# Shaping a minibinder for a peptidase C39-like domain

A protein surface that mixes charge with grease poses a chemical problem: a binder must cover the nonpolar side chains without depriving nearby polar groups of partners. The site here, on a peptidase C39-like domain-containing protein from Sphingomonas sp. NBWT7, combines arginines, prolines, aromatic rings and exposed backbone. All structures and binding effects described are computed, not measured.

Target sequence: MVNALRLVIHPFRPLRRTELTALFNRGLTSLSQSRRLQRSLIDGITQRVWQRLCDDMVFEAAVITGLEIFASPVFETANKPTDRDAMRAIRHNLRNGWPVLIALMDSYNHTTVVSSYSRTRINLFDSSEHCWVWVRSISFDPARIGDPHFVPAASVVALLAY

Starting binder sequence: MTKEELIAEMEELIPQIVDAEEKLQKLADMEENEDVVVSPEHGWHLVRLRHRYIQALKKLIALQ

Co-folded model of the target and the binder:
């Protein structure tokens, strides 16, 4: 989340180290509060925790910078895009300067930032584990089985700033 | 700034925005045929131009 906010804010000005620390600490506070609520509602709370984290950090970034910043779902809740249409939408947002957040649901259940792409790869701005994935290995269809990285369409969020 | 100055800024920005949008479309077309790496920074010029336009529009609305 912090890396995505860095990317969306950078065309206006770079964030200072103290501002990055404040955003990181805000994220920790949001997760701490959500964990207290999470014990009774595991599956539903995972998406609600993510949405609350996004909203909290976007709000804090807007306060810090004076920019209008939004987290916009790329797809409507009922939308089931094809893999091709989903990838096209992600690439469209990135070309326009709008970082995209995704959840990778393979052997790691974590969210990450799409930092760049090529024809065959999506590059990730991740702190530790995945630098990139093959486009062919990504699926947005929950009915698929096997070895691709599954990305729930509802997890795909663009960050916009004005 | 005066109303006339805001309108003039917005008019100067329109062709620059159109040019930036056209360059991004050429980049999108090139992606199908070449192994280019694209990131949000490719859109930052357009983001800055749109920001200036929106700020000018907001100021113009506030005068009226």
């Amino acid at each position: 989340m912090v890396n995505a906010l860095r990317l969306v804010i950078h065309p206006f000005r770079p964030l200072r180290r103290t501002e990055l620390t404040a955003l990181f600490n805000r994220g920790l506070t949001s997760l701490s509060q959500s964990r207290r609520l999470q014990r009774s509602l595991i599956d539903g709370i995972t998406q609600r925790v993510w949405q609350r984290l996004c909203d909290d950090m976007v709000f804090e970034a807007a306060v810090i910078t004076g920019l209008e910043i939004f987290a916009s779902p790329v797809f409507e809740t009922a939308n089931k895009p094809t893999d091709r249409d989903a990838m096209r939408a992600i690439r469209h947002n990135l070309r326009n300067g709008w970082p995209v957040l995704i959840a990778l649901m393979d052997s790691y259940n974590h969210t990450t930032v799409v930092s760049s792409y090529s024809r065959t790869r999506i590059n990730l701005f991740d702190s530790s584990e995945h630098c990139w994935v093959w486009v062919r290995s990504i699926s947005f269809d929950p009915a698929r089985i096997g070895d691709p990285h599954f990305v729930p369409a509802a997890s795909v969020v663009a960050l916009l700033a004005y | 700034m005066t109303k006339e100055e805001l309108i003039a800024e917005m008019e100067e920005l329109i062709p620059q925005i159109v040019d930036a949008e056209e360059k991004l479309q050429k980049l999108a077309d090139m992606e199908e045929n070449e192994d280019v790496v694209v990131s949000p920074e490719h859109g930052w010029h357009l983001v800055r131009l749109r920001h200036r336009y929106i700020q000018a529009l907001k100021k113009l609305i506030a005068l009226q």

The 64-residue binder has two helices joined by a loop. Helix 1 meets the target's Arg95, the loop runs along the strand carrying the target's Tyr117, and helix 2 lies across the target's Pro11, Phe12 and Tyr162. Each trial mutates the template, meaning the best design so far, and is compared with it.

## The loop and its neighbouring helix

The first trial, p.Val38Gln/p.Ser39Asn in the loop, has a neutral predicted effect. Gln38 keeps valine's backbone hydrogen bond to target Tyr117 and adds a bond to the backbone of target Leu94. However, Asn39 gives up serine's contact with target Ser116, and the start of helix 2 loses contacts. Gains and losses may cancel, and the template stays.

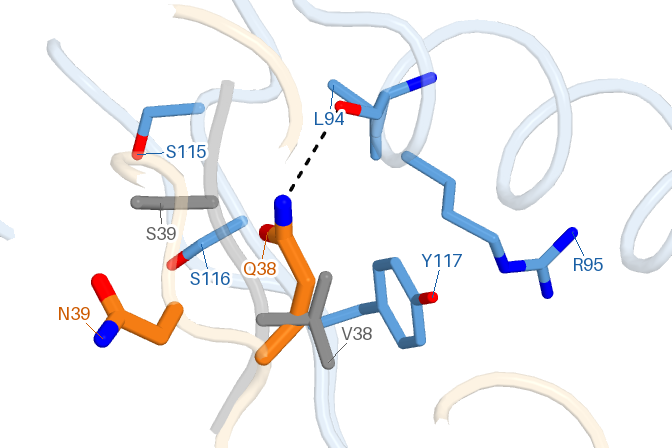
Binder p.Val38Gln/p.Ser39Asn near target Leu94, Ser116 and Tyr117, with old side chains in gray, new ones in orange and target residues in blue. Here and below, any dashes link polar atoms that lie close in one sampled model; a bond that most other predictions lack is treated as absent in the text.

The loop mutation p.Val37Glu scores level with the template. Valine only grazes the target, whereas glutamate hydrogen-bonds to its Ser116 and Asn123. Such bonds replace bonds to water, which may explain why they earn so little. The mutation is not kept.

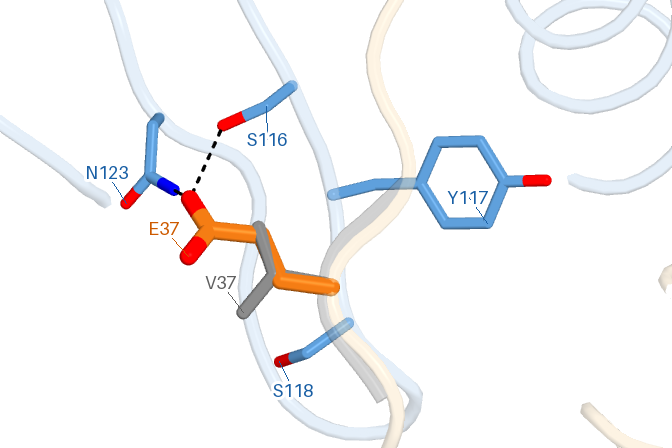
Binder p.Val37Glu beside target Ser116 and Asn123.

With p.Val36Leu/p.Arg48Gln, the prediction is unchanged, as is the template. Loop position 36 stays at the fringe of the site. On helix 2, Gln48 rests on target Pro11 and bonds to its backbone just as arginine does, so this contact does not appear to need a charge.

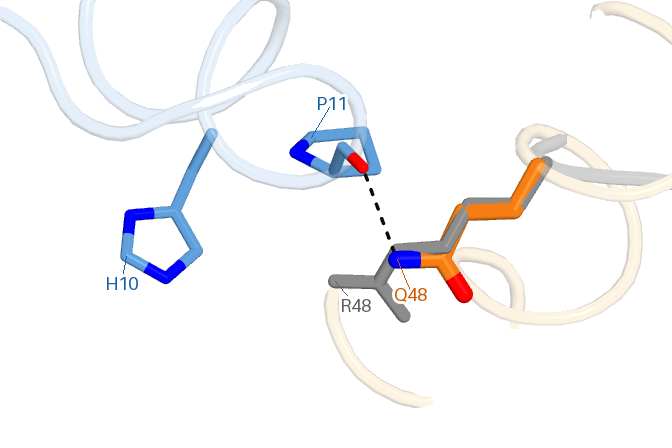
Binder p.Arg48Gln beside target His10 and Pro11.

The combination p.Glu32Val/p.Glu34Arg/p.Val37Asn/p.Leu46Asp underperforms in silico and is dropped. Asn37 gains hydrogen bonds to target Ser116 and Asn123, while the other positions remain marginal. Removing loop acids near target Arg119 may be unfavorable, as may placing aspartate, a poor helix former, in helix 2, but these effects cannot be separated.

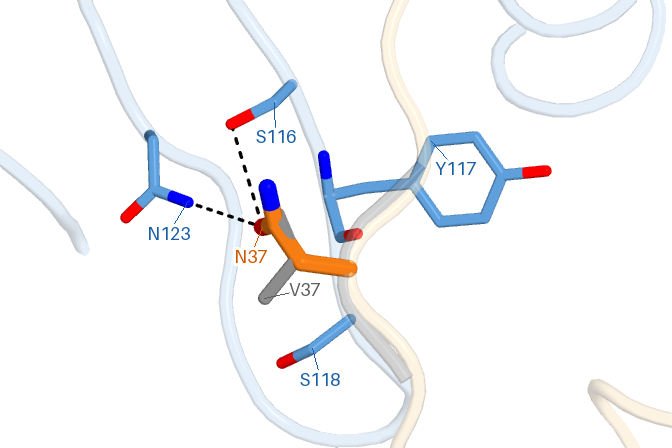
Binder p.Val37Asn near target Ser116 and Asn123.

For p.Ser39Phe/p.Val47Ile, the predicted effect is negative, and neither is retained. Phe39 in the loop still touches target Ser116, and Ile47 on helix 2 adds target Gly97 to valine's contacts with Pro11 and Phe12. Yet binder Pro40, Gly43 and His51 lose contacts with target Leu94, Arg95 and Tyr162, respectively. The extra bulk may shift the helix.

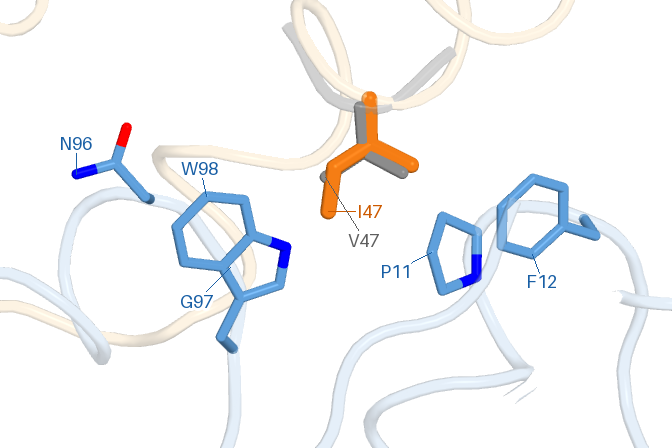
Binder p.Val47Ile beside target Pro11, Phe12 and Gly97.

## Around the target's Arg95 and Pro99

On helix 1, p.Leu24Ile outperforms the template in silico. Leucine hardly reaches target Arg95, but isoleucine, branched closer to the backbone, packs against it. Arginine's hydrocarbon stem can make a good partner for an aliphatic group. Binder His51 also gains a hydrogen bond to the backbone of target Tyr162, suggesting a better overall fit. Ile24 joins the template.

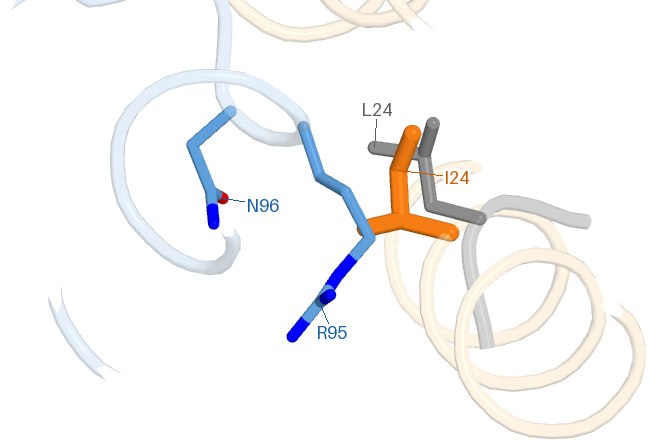
Binder p.Leu24Ile beside target Arg95 and Asn96.

The pair p.Val37Glu/p.Pro40Val is superior by the score, and both are carried forward. Glu37 again bonds to target Ser116 and Asn123. At the start of helix 2, Val40 keeps proline's packing on target Leu94, Gly97 and Pro99 and extends it to Leu7 and Ser115. Unlike proline, valine has a backbone NH to donate, and a backbone hydrogen bond to Ser115 appears. Since Glu37 alone was neutral earlier, Val40 is the likelier contributor, though it is not tested alone.

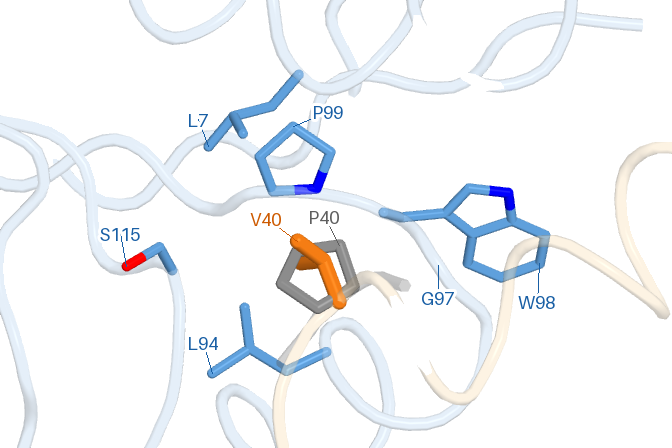
Binder p.Pro40Val among target Leu7, Leu94, Pro99 and Ser115.

No clear predicted change follows from p.Trp44Tyr on helix 2. Both rings lie against target His10 and Pro11, and tyrosine trades packing on target Leu7 for a hydrogen bond to its backbone. Either aromatic seems to suit the spot, and the template keeps tryptophan.

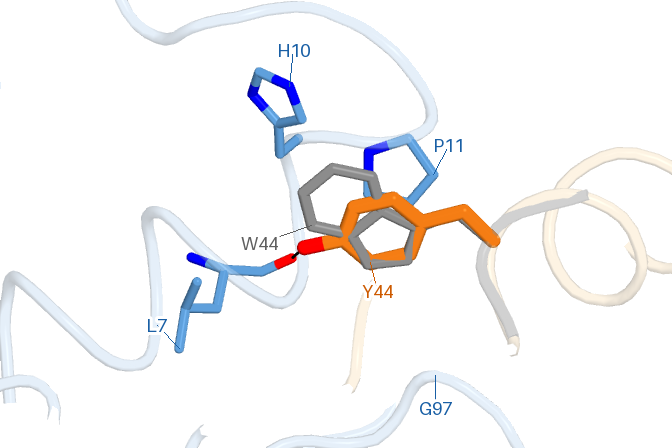
Binder p.Trp44Tyr beside target Leu7, His10 and Pro11.

The helix 1 mutation p.Ala28Lys ties with the template in silico and is set aside. Lysine packs on target Arg95, as alanine does, but brings a like charge close. Its flexible side chain may soften the repulsion.

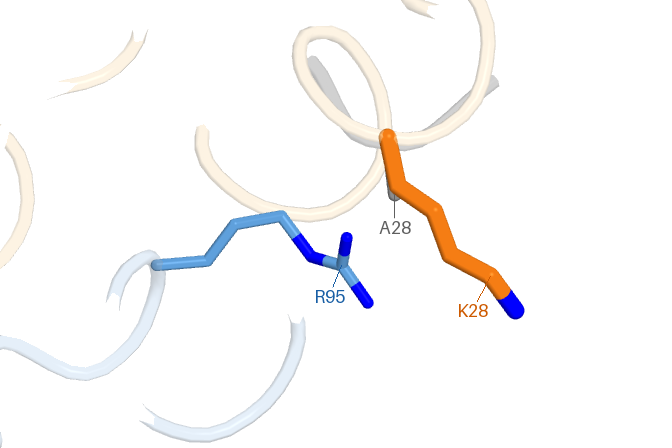
Binder p.Ala28Lys beside target Arg95.

The set p.Ile24Asp/p.Gly43Tyr/p.Trp44Phe/p.Arg50Ile is far inferior by the score and is discarded. No reliable bound arrangement emerges, so new contacts cannot be read. The mutations replace the aliphatic partner of target Arg95, add a large ring where helix 2 had no side chain, shrink the ring over target Pro11 and remove the group that bonds to target Asn96. Any of these could contribute.

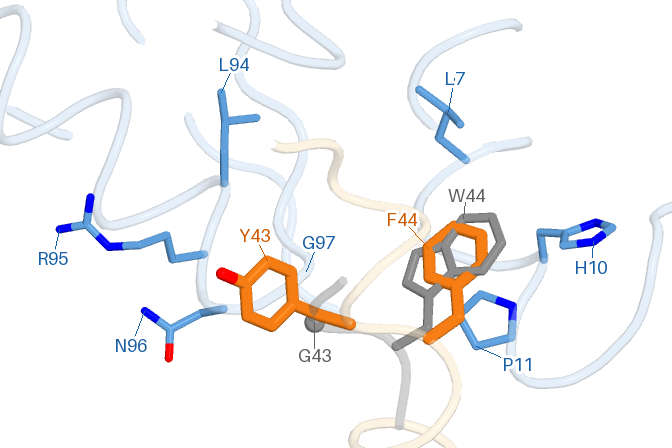
Binder p.Trp44Phe and p.Gly43Tyr near target Pro11, Arg95 and Asn96.

With p.Ala28Asp, the predicted effect is negative, so alanine stays. Aspartate adds a salt bridge to target Arg95 and a hydrogen bond to target Tyr117, but binder Glu31 loses exactly those interactions. The new acid apparently displaces an existing one while crowding negative charge onto helix 1.

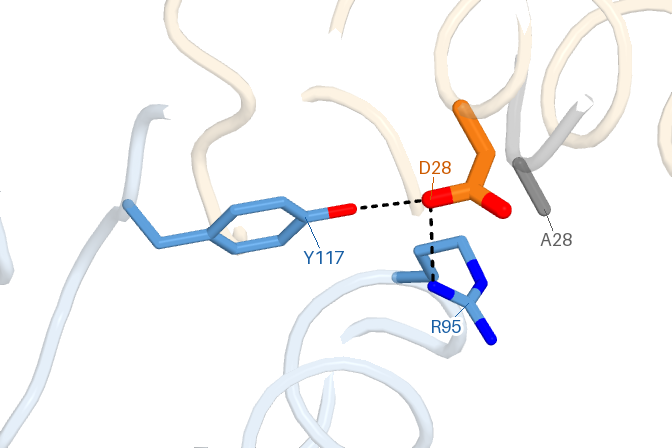
Binder p.Ala28Asp beside target Arg95 and Tyr117.

## The arginine rim and the target's Pro11

The pair p.Glu32Asp/p.Trp44Tyr performs about as well as the template in silico and is not adopted. Loop position 32 goes from no stable contact to merely brushing target Arg119, while Tyr44 repeats its bond to the backbone of target Leu7.

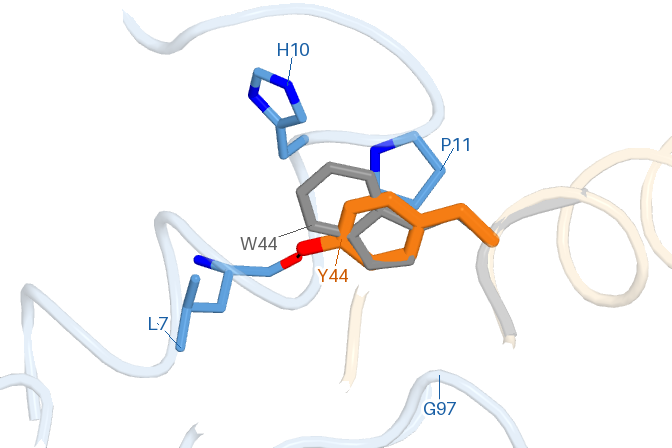
Binder p.Trp44Tyr with target Leu7, His10 and Pro11.

For p.Glu31Phe/p.Glu37Met, the predicted effect is neutral, leaving the template intact. Phe31 gives up the salt bridge to target Arg95 and the hydrogen bond to Tyr117, but spreads over the target's Arg91, Tyr117, Ser118 and Arg119. Met37 loses glutamate's hydrogen bonds. Broad aromatic packing may compensate for the missing polar contacts.

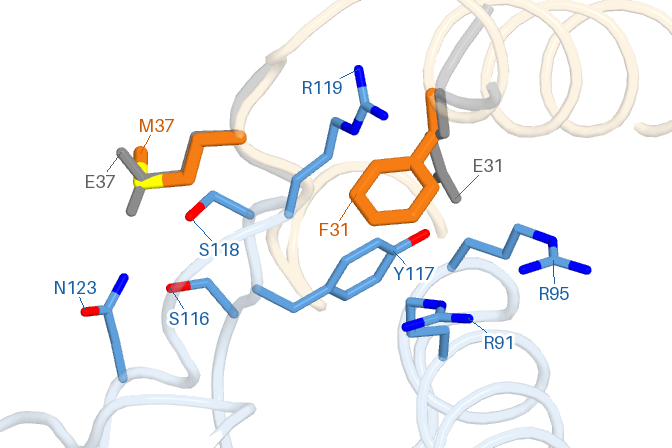
Binder p.Glu31Phe/p.Glu37Met near target Arg91, Arg95, Tyr117 and Asn123.

The combination p.Glu22Lys/p.Ala28Lys/p.Glu34Asp/p.Trp44Tyr outperforms in silico and becomes the template. Position 22 on helix 1 has no stable target contact before or after, and Lys28 and Tyr44 behave as they did in their neutral solo trials. In the loop, Asp34 forms a salt bridge to target Arg119 that glutamate did not make, and binder Glu31 and Glu32 both engage target Arg91. This charge network is a plausible cause, but no single mutation can be credited.

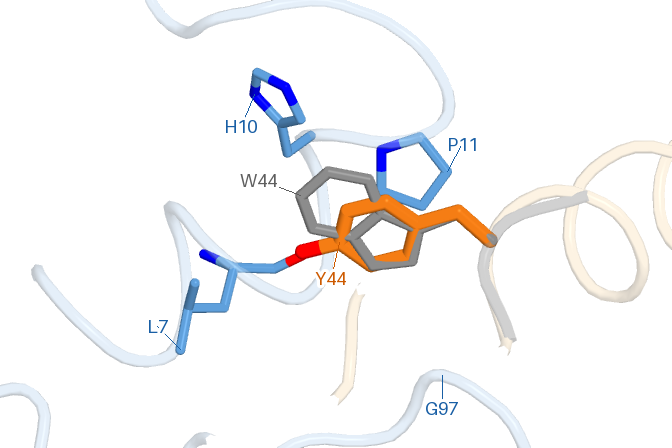
Binder p.Trp44Tyr next to target Leu7, His10 and Pro11.

The pair p.Glu31Leu/p.Glu32Met is inferior by the score and is not kept. Leu31 packs on the target's Tyr117, Ser118 and Arg119, but the salt bridges to Arg91 and Arg95 and the hydrogen bond to Tyr117 vanish. Met32 loses its own bridge and finds no lasting partner. Aliphatic packing seems a poor exchange for this charge pairing.

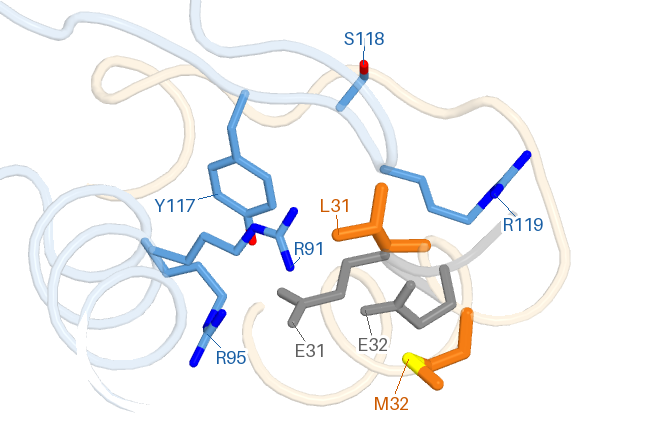
Binder p.Glu31Leu/p.Glu32Met near target Arg91, Arg95 and Tyr117.

The set p.Glu31Gln/p.Glu32Gln/p.Glu37Asn/p.Lys58Tyr underperforms in silico, and the template stands. The glutamines keep glutamate's shape but lose its bridges to the target arginines. Asn37 bonds to target Asn123 but no longer Ser116, and Tyr58 on helix 2 replaces a salt bridge to target Glu68 with a hydrogen bond and packing. Together, these changes suggest that polarity alone does not substitute for complementary charge.

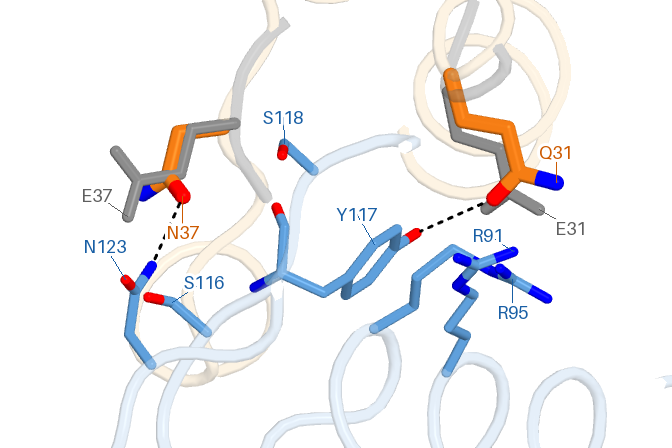
Binder p.Glu31Gln and p.Glu37Asn near target Arg91, Arg95, Ser116 and Asn123.

With p.Glu31Ser/p.Val40Glu, the predicted effect is strongly negative, and both are dropped. The model gives no dependable placement for the binder. Serine lacks the reach and charge that engaged target Arg91 and Arg95, and glutamate brings charge to the nonpolar patch that Val40 covered. Burying that charge would be costly, although the trial does not isolate it.

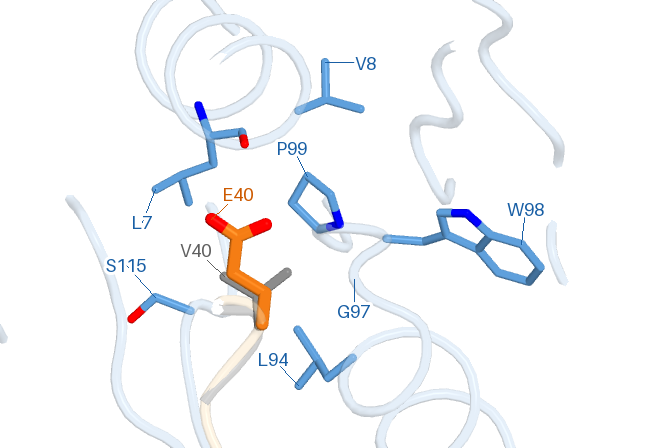
Binder p.Val40Glu among target Leu7, Leu94, Trp98 and Pro99.

The pair p.Asp34Leu/p.Tyr44Gln falls far below the template in silico and is rejected. Leu34 loses the bridge to target Arg119, and the bridges from binder Glu31 and Glu32 to target Arg91 also disappear. Gln44 still touches target Pro11 but loses His10 and the bond to Leu7. Loop and helix both lose contacts, so the blame cannot be divided.

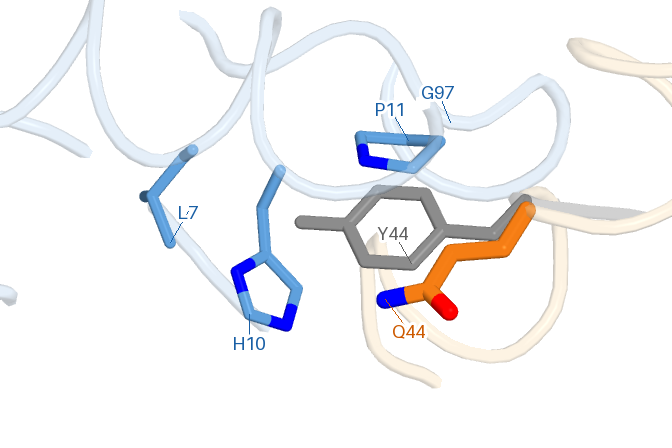
Binder p.Tyr44Gln beside target Leu7, His10 and Pro11.

## The whole interface

The best design carries p.Glu22Lys/p.Leu24Ile/p.Ala28Lys/p.Glu34Asp/p.Val37Glu/p.Pro40Val/p.Trp44Tyr. It is far superior to the starting binder by the score, and its interface is predicted with confidence.

Final binder sequence: MTKEELIAEMEELIPQIVDAEKKIQKLKDMEENDDVEVSVEHGYHLVRLRHRYIQALKKLIALQ

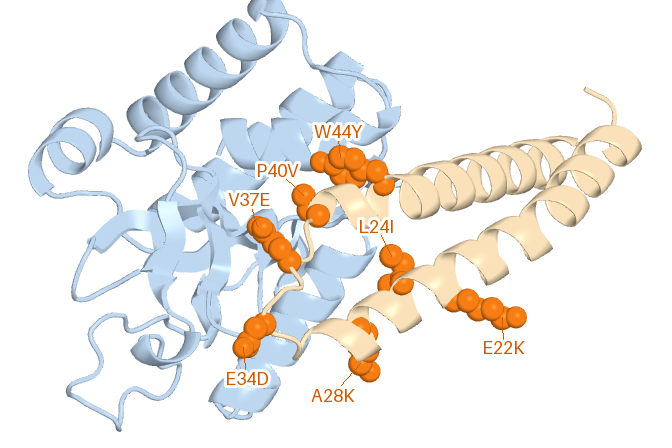
The final complex, with the target in pale blue, the binder in pale orange and side chains that differ from the start as orange spheres.

The predictions favor a nonpolar center with a charged rim. At the center, they favor isoleucine at binder position 24 against target Arg95, a compact nonpolar residue with a free backbone NH at 40, and tyrosine or tryptophan at 44 over target His10 and Pro11. Binder Val38 pairs with the backbone of target Tyr117, while Val47, His51 and Ile54 cover the target's Pro11, Phe12 and Tyr162.

At the rim, they favor acids at binder positions 31, 32 and 34, facing the target's Arg91, Arg95 and Arg119, although a design with phenylalanine at 31 held level before that network formed. Binder Glu37, Arg48, Arg50 and Lys58 supply further polar contacts, with some latitude at 37 and 48.

The predictions disfavor a competing acid at binder position 28 and removal of the rim's paired charges. On the evidence of combined mutations only, they also argue against charge at 24 or 40, added bulk at 39, 43 or 47, and loss of the ring at 44.